# Substitutions in a minibinder against a Mumia methyltransferase

The target was a class I SAM-dependent methyltransferase from unclassified Mumia.

Target sequence: MDSHAWDSRYTEQPSPFGDAPNATIVQALGALTSGDALDLACGDGRHAAWLAGQGWQVDAVDFSPVAITAAQRRWGDVGGAVRWIVGDALAWEPGRRYDLVLIAYFQSEQLRTVLDQARTWLTPRGRLVYLGHARENLVYGVGGPRSAAVLPTVASLAGALDSLEVLDLRHVERVTPDGTAYDVLAVAREFPA

Starting minibinder: MTEEEKKELEEKVEEIIEKTKELIEEVKDEVDESDLEKLTIVFEDFVKRYEDIKEHPNKNEFKALILEFLQNFPFKELIRKYREKVKK

Computed backbone of the complex, before any changes:
């Protein structure tokens, strides 16, 4: 999905994902001590705002200027600990490392490239967390991207994260008004020194 | 990954492929066309991904492909449906 298509979605429906953070993300992050977080491809900013409310200092990056403007407007005072950045996940690089790198519903054929880059941005105790529609969603689920090329599997993530210690890697079912969606969750960290 | 580890995983996958083909053939006339299409898509995707992994081996991806397929392909459900129809 390019910037123009994403921008149109936010213009027509200012909060297309609602206010609540994704429940799977909340559960996956529940035991983490707050610190510095990156929300890469942050969209409407709901996860960045939630992380800020949990005590994180957040860099929130999205390639859509419209999404970033909408997120700033929506979360301004609540997201006082969020730095909102217009940037392309494929080209943008931080000047720092993070205790959490979150990549949620990033729809790109270049996901492996983004994961390869993002893992270099972890602090020694940092976590990389990926959540997105699984390829199996095309067959069994509702919603989400229609192209297999942008949909990871458990196996493809196992391969992409093979230099990290994988703490959790599994399918997740998500009940929606239109039926069940099938996601894949990966949680990984650097191997202990 | 060692050549011995690669061969062992390949043998396991090839056994899974053969057993899956047999199961699909056994049930193809008993399941409706929509369900058969879904089974075929999942199986053919598994085979394609296996062939890709053989050319660029990654041990973690290889192992996860096997486990993922065993979870995603409904072996137990198909066996149960087939036996119920035979008994009726």

Every structure and every effect on binding described here was a computer prediction, not a measurement.

## 1. Pro74 to Lys and Ile79 to Val

Changing Pro74 to Lys in a binder loop and Ile79 to Val in helix 4 produced a design that outperformed the start in silico and became the reference. The starting binder could not be placed reliably on the target. Now Lys74 lay against the target's Tyr140 and Tyr182 and hydrogen-bonded to the latter, while Val79 made no lasting contact. Lysine's long aliphatic stem suits aromatic rings, although neither substitution was tested alone.

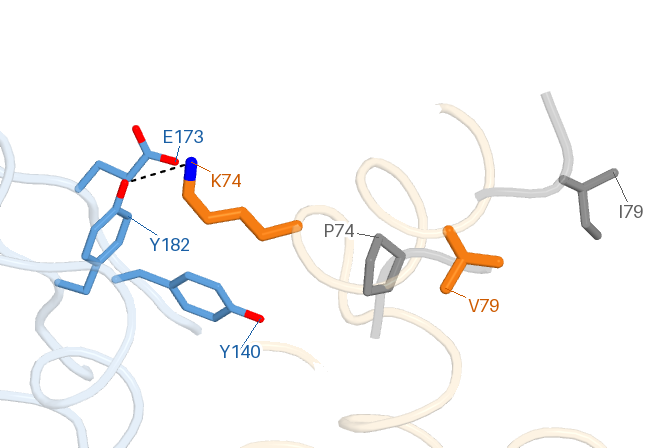
Pro74 to Lys and Ile79 to Val with target Tyr140, Glu173 and Tyr182, the old binder overlaid on the new pose (old side chains gray, new orange, target residues blue). In every panel, a dashed line is a polar contact in that particular model; the text goes by what most predictions agree on, which may be fewer bonds.

## 2. Ile41 to Glu and Val42 to Ile

With Ile41 to Glu and Val42 to Ile in helix 2, the design ranked far lower than the reference. Both original residues had rested on the target's Val139, with Val42 also reaching Tyr140; the variant had no dependable pose. A charge or extra bulk may have fitted this hydrophobic patch poorly.

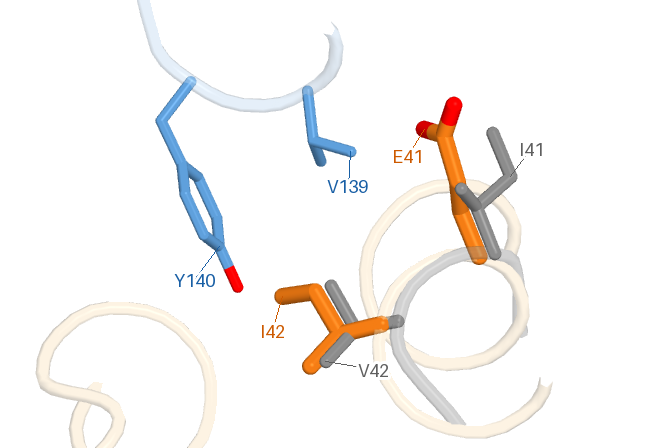
Ile41 to Glu and Val42 to Ile, overlaid on the earlier pose, with target Val139 and Tyr140.

## 3. Arg49 to Tyr and Glu68 to Tyr

Arg49 to Tyr in helix 2, paired with Glu68 to Tyr in helix 3, was far inferior by the score. Arg49 had touched the target's Arg135 and hydrogen-bonded to its Thr153. Glu68 had contacted target Val154 and His171 and hydrogen-bonded to the Ala155 backbone. The variant's placement was uncertain, perhaps because one or both rigid rings could not reproduce those contacts.

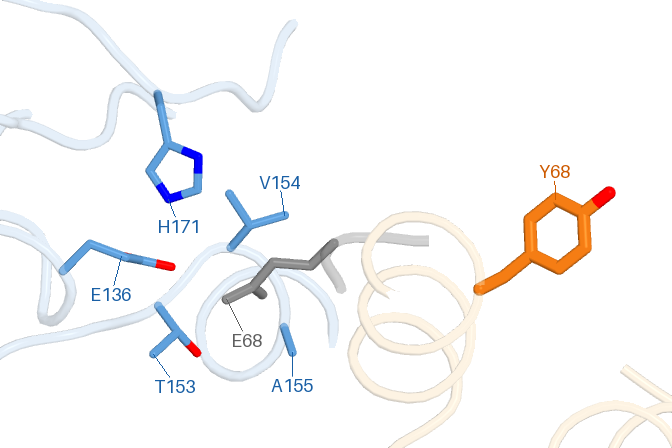
Glu68 to Tyr, overlaid on the earlier pose, with target Glu136, Thr153, Val154, Ala155 and His171.

## 4. Glu68 to Gln

Glu68 to Gln alone ranked far worse. Binder Glu68 had sat near the target's Glu136, so neutralizing it might have relieved repulsion, yet the binder lost its defined pose. Since glutamine is nearly the same shape, the carboxylate itself probably mattered, perhaps as a stronger hydrogen-bond acceptor for the target's Ala155 backbone.

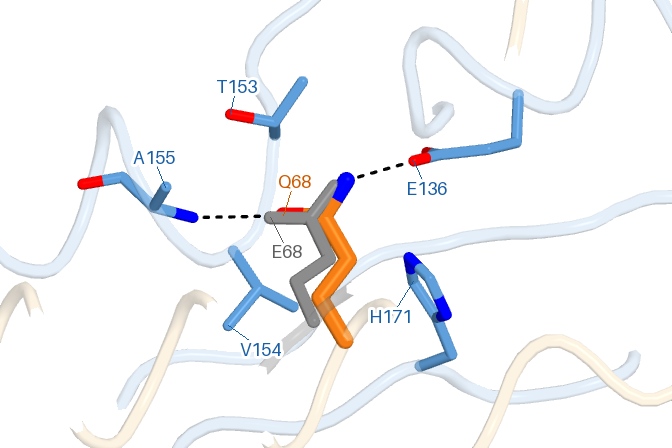
Glu68 to Gln with target Glu136, Thr153, Val154, Ala155 and His171.

## 5. Phe75 to Ile

Substituting Phe75 to Ile in helix 4 ranked lower than the reference. Phe75 had only grazed the target's Tyr140, but with isoleucine the complex could not be modelled with confidence. So light a contact hardly explained the result.

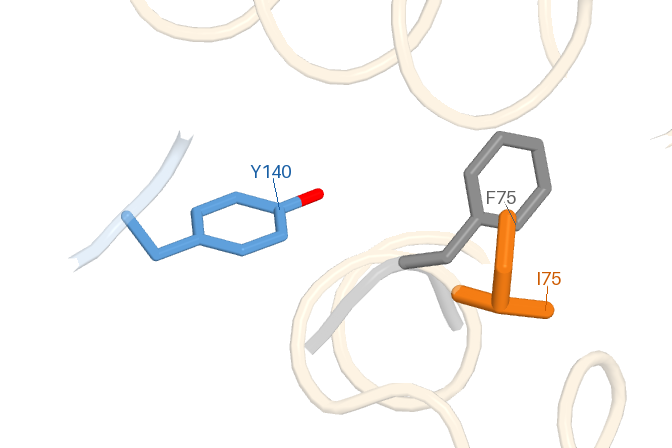
Phe75 to Ile with target Tyr140.

## 6. Glu55 to Lys and Leu78 to Ile

The design carrying Glu55 to Lys in helix 2 and Leu78 to Ile in helix 4 ranked higher and became the reference. Neither position contacted the target consistently, before or after, and binder Glu68 stopped packing against target His171. The contacts therefore left the gain unexplained.

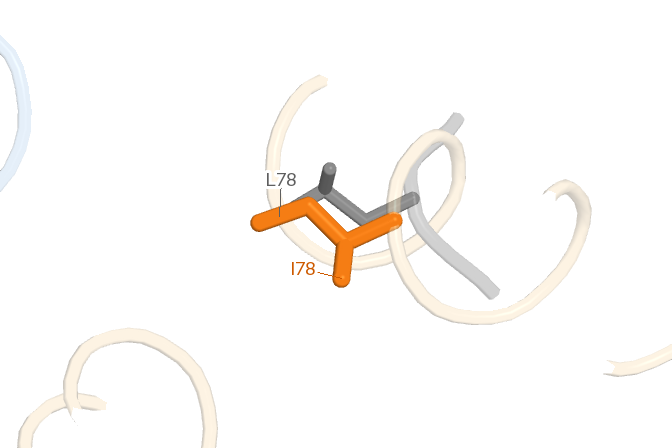
Leu78 to Ile, with no target residue near enough to draw.

## 7. Asp45 to Gly and Arg49 to His

Together, Asp45 to Gly and Arg49 to His in helix 2 underperformed in silico. Glycine gave up Asp45's salt bridge to the target's Arg135, and His49 settled on target Ala155 and Ser156 in place of Arg49's hydrogen bond to Thr153. Binder Glu61 gained contact with target Gly159, and binder Glu68 with target His171, while binder Asn60 left target Ala158. The lost salt bridge was a plausible cost, as was glycine's tendency to weaken helices.

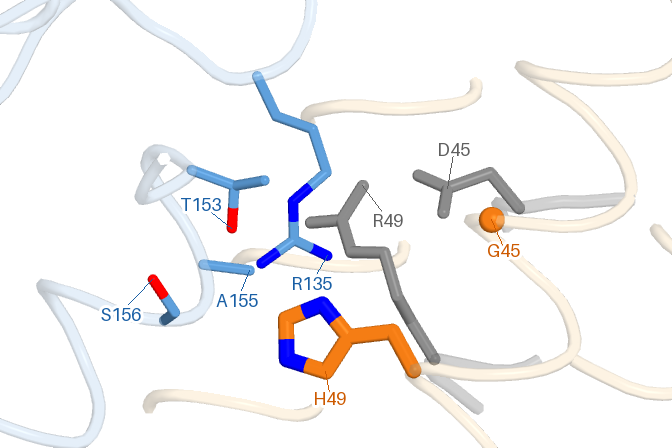
Asp45 to Gly and Arg49 to His with target Arg135, Thr153, Ala155 and Ser156.

## 8. Ser34 to Glu and Asn58 to Lys

Ser34 to Glu in helix 2, combined with Asn58 to Lys in a loop, ranked much lower. Position 34 stayed off the interface. Asn58 had hydrogen-bonded to the target's Asp162, whereas Lys58 brought a positive charge near target Arg112; binder Lys74 also lost its hydrogen bond to target Tyr182. Exchanging a hydrogen bond for repulsion may have contributed.

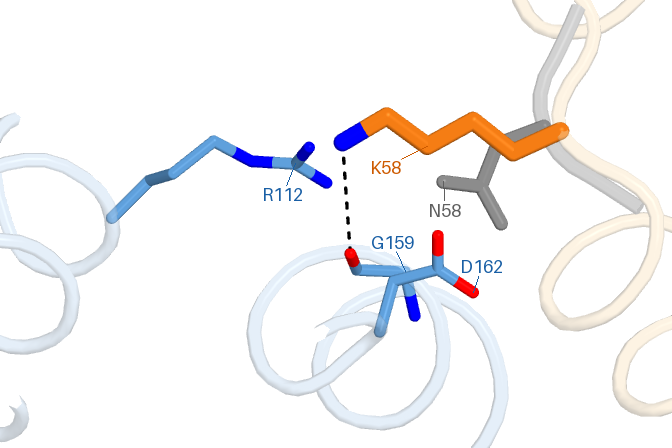
Asn58 to Lys with target Arg112, Gly159 and Asp162.

## 9. Asp35 to Gln and Leu67 to Ala

Asp35 to Gln in helix 2 and Leu67 to Ala in helix 3 gave a design far inferior by the score, with no trustworthy pose. Neither original residue had held a contact with the target. Any cause was presumably indirect, such as poorer packing within the binder after shortening the leucine.

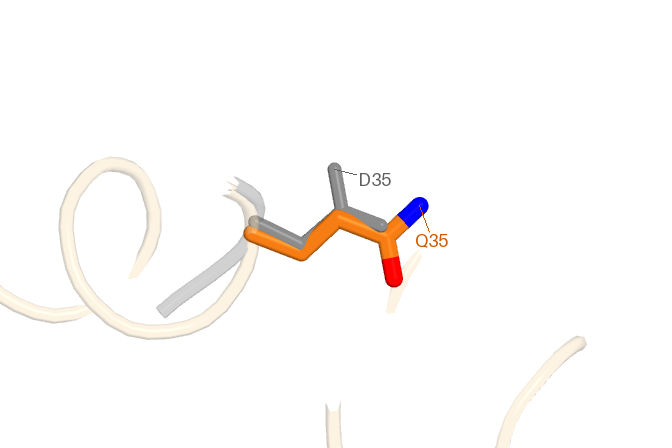
Asp35 to Gln, with no target residue within drawing range.

## 10. Asp35 to Gln and Tyr82 to Lys

When Asp35 to Gln came with Tyr82 to Lys in helix 4, the design ranked worse. Both positions remained out of regular contact with the target. Binder Glu61 gained a salt bridge to target Arg112, while the backbone of binder Phe75 lost a hydrogen bond to target Tyr140. These opposing shifts offered no clear explanation.

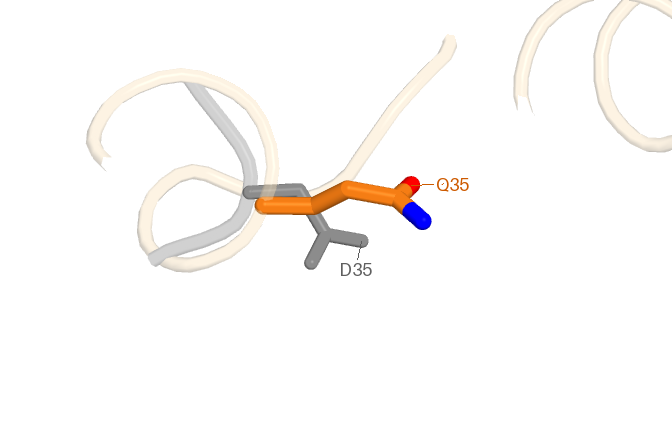
Asp35 to Gln, with no target residue close enough to show.

## 11. Gln71 to Leu

Gln71 to Leu in helix 3 underperformed badly in silico. The glutamine had made no persistent target contact, yet leucine left the binder's placement unresolved. The contacts did not reveal why a hydrophobic side chain fared so poorly here.

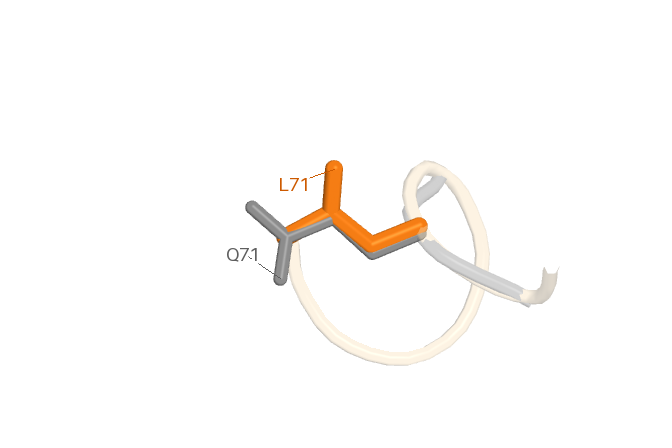
Gln71 to Leu, with no target residue near enough to appear.

## 12. Arg49 to His

On its own, Arg49 to His was far superior by the score and became the reference. His49 again left the target's Thr153 for Ala155 and Ser156. Binder Glu61 gained a salt bridge to target Arg112 and contact with Gly159, and binder Glu68 added a hydrogen bond to the target's Val154 backbone, though binder Asn60 left target Ala158.

The compact ring may have seated the helices better than arginine could. Design 7 differed from this one only by Asp45 to Gly, which implicated that substitution in its poorer result.

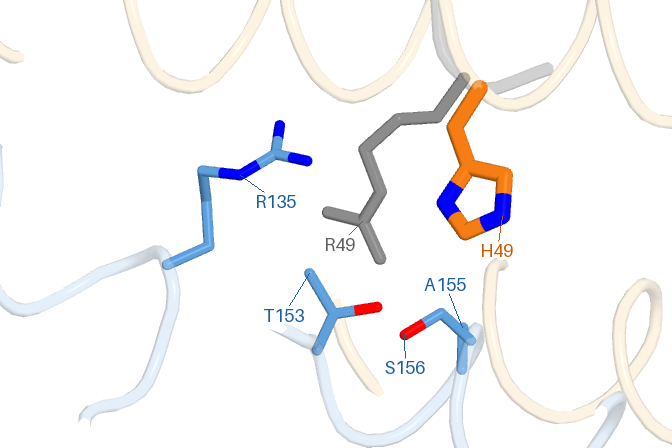
Arg49 to His with target Arg135, Thr153, Ala155 and Ser156.

## 13. Asp35 to Gln and Glu68 to Gln

Pairing Asp35 to Gln with Glu68 to Gln ranked far lower. Position 35 still lay off the interface. Gln68 kept the hydrogen bonds to the target's Val154 and Ala155 backbone but exchanged Glu68's bond to His171 for one to Thr153. Binder Asn72 switched its hydrogen bond from target Tyr140 to His171, and binder Ile41 left target Val139. As in design 4, the carboxylate appeared important, though here its loss was not isolated.

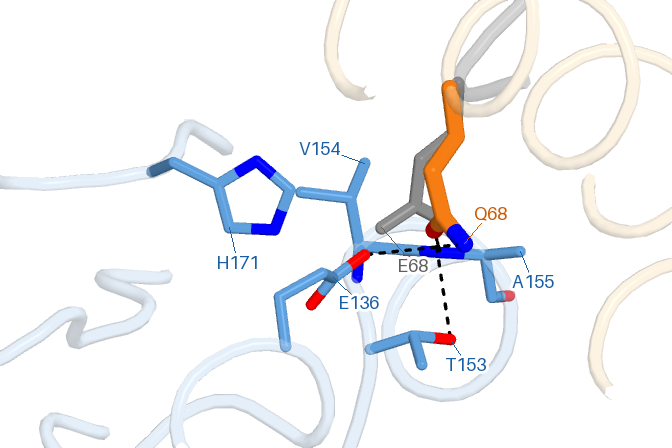
Glu68 to Gln with target Glu136, Thr153, Val154, Ala155 and His171.

## 14. Asn72 to Val

Asn72 to Val in helix 3 ranked better and became the reference. Asn72 had hydrogen-bonded to the target's Tyr140, and Val72 did so through its backbone, suggesting that a polar side chain was unnecessary. Binder Asn60 took over from Asn58 in bonding to target Asp162. Meanwhile, binder Lys74 left target Tyr182, binder Phe75 lost its backbone bond to target Tyr140, and binder Glu68 neared target Glu136. These mixed changes did not clearly account for the gain.

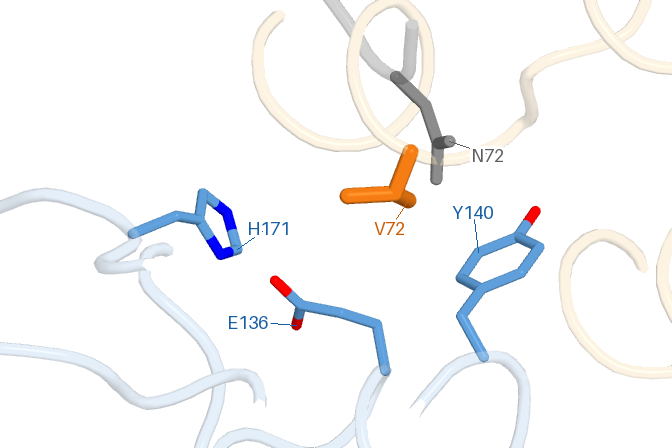
Asn72 to Val with target Glu136, Tyr140 and His171.

## 15. Phe75 to Ile

On this reference, Phe75 to Ile in helix 4 ranked far worse and again left no reliable pose. Phe75 no longer had any stable target contact, so its ring may instead have supported the binder's own fold.

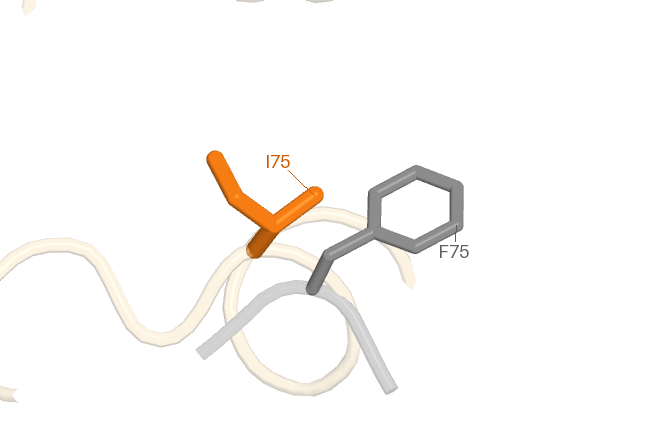
Phe75 to Ile, with no target residue close enough to draw.

## The final design

Design 14 was the best overall and far outperformed the start in silico, with a confidently predicted interface. It carried Arg49 to His, Glu55 to Lys, Asn72 to Val, Pro74 to Lys, Leu78 to Ile and Ile79 to Val.

Final sequence: MTEEEKKELEEKVEEIIEKTKELIEEVKDEVDESDLEKLTIVFEDFVKHYEDIKKHPNKNEFKALILEFLQVFKFKEIVRKYREKVKK

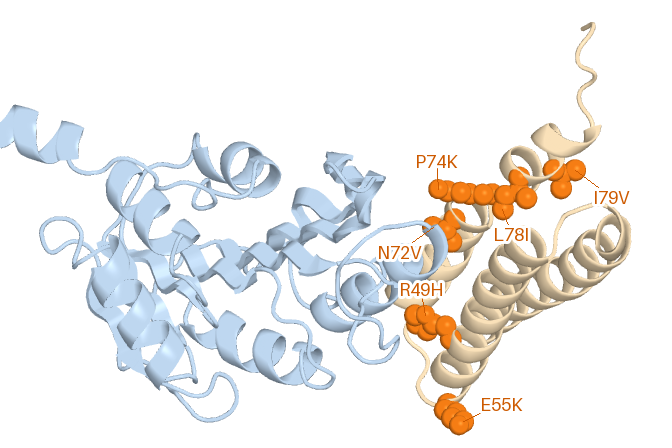
The final complex, with the target pale blue, the binder pale orange and side chains that differ from the start as orange spheres.

## What this target wants from a binder

The predictions favored nonpolar cover for the target's Val139 and Tyr140, supplied by binder Ile41, Val42 and, presumably through their stems, Lys38 and Lys74. The backbones of binder Val72 and Phe73 hydrogen-bonded to that tyrosine. Around target Ala155, the favored binder residues were a compact His49, nonpolar Ala64 and Leu65, and Glu68, which hydrogen-bonded to the target's backbone and His171 despite nearby Glu136. Acidic binder residues Asp45 and Glu61 paired with target Arg135 and Arg112, respectively, while neutral, polar Asn58 and Asn60 met target Asp162.

In the binder, the predictions disfavored Gly45, Gln68, Leu71 and Ile75, so even positions with little target contact deserved care. Glu41, Ile42, Tyr49, Lys58, Ala67, Tyr68 and Lys82 were also suspect, as were Glu34 and Gln35, but each appeared only alongside another substitution.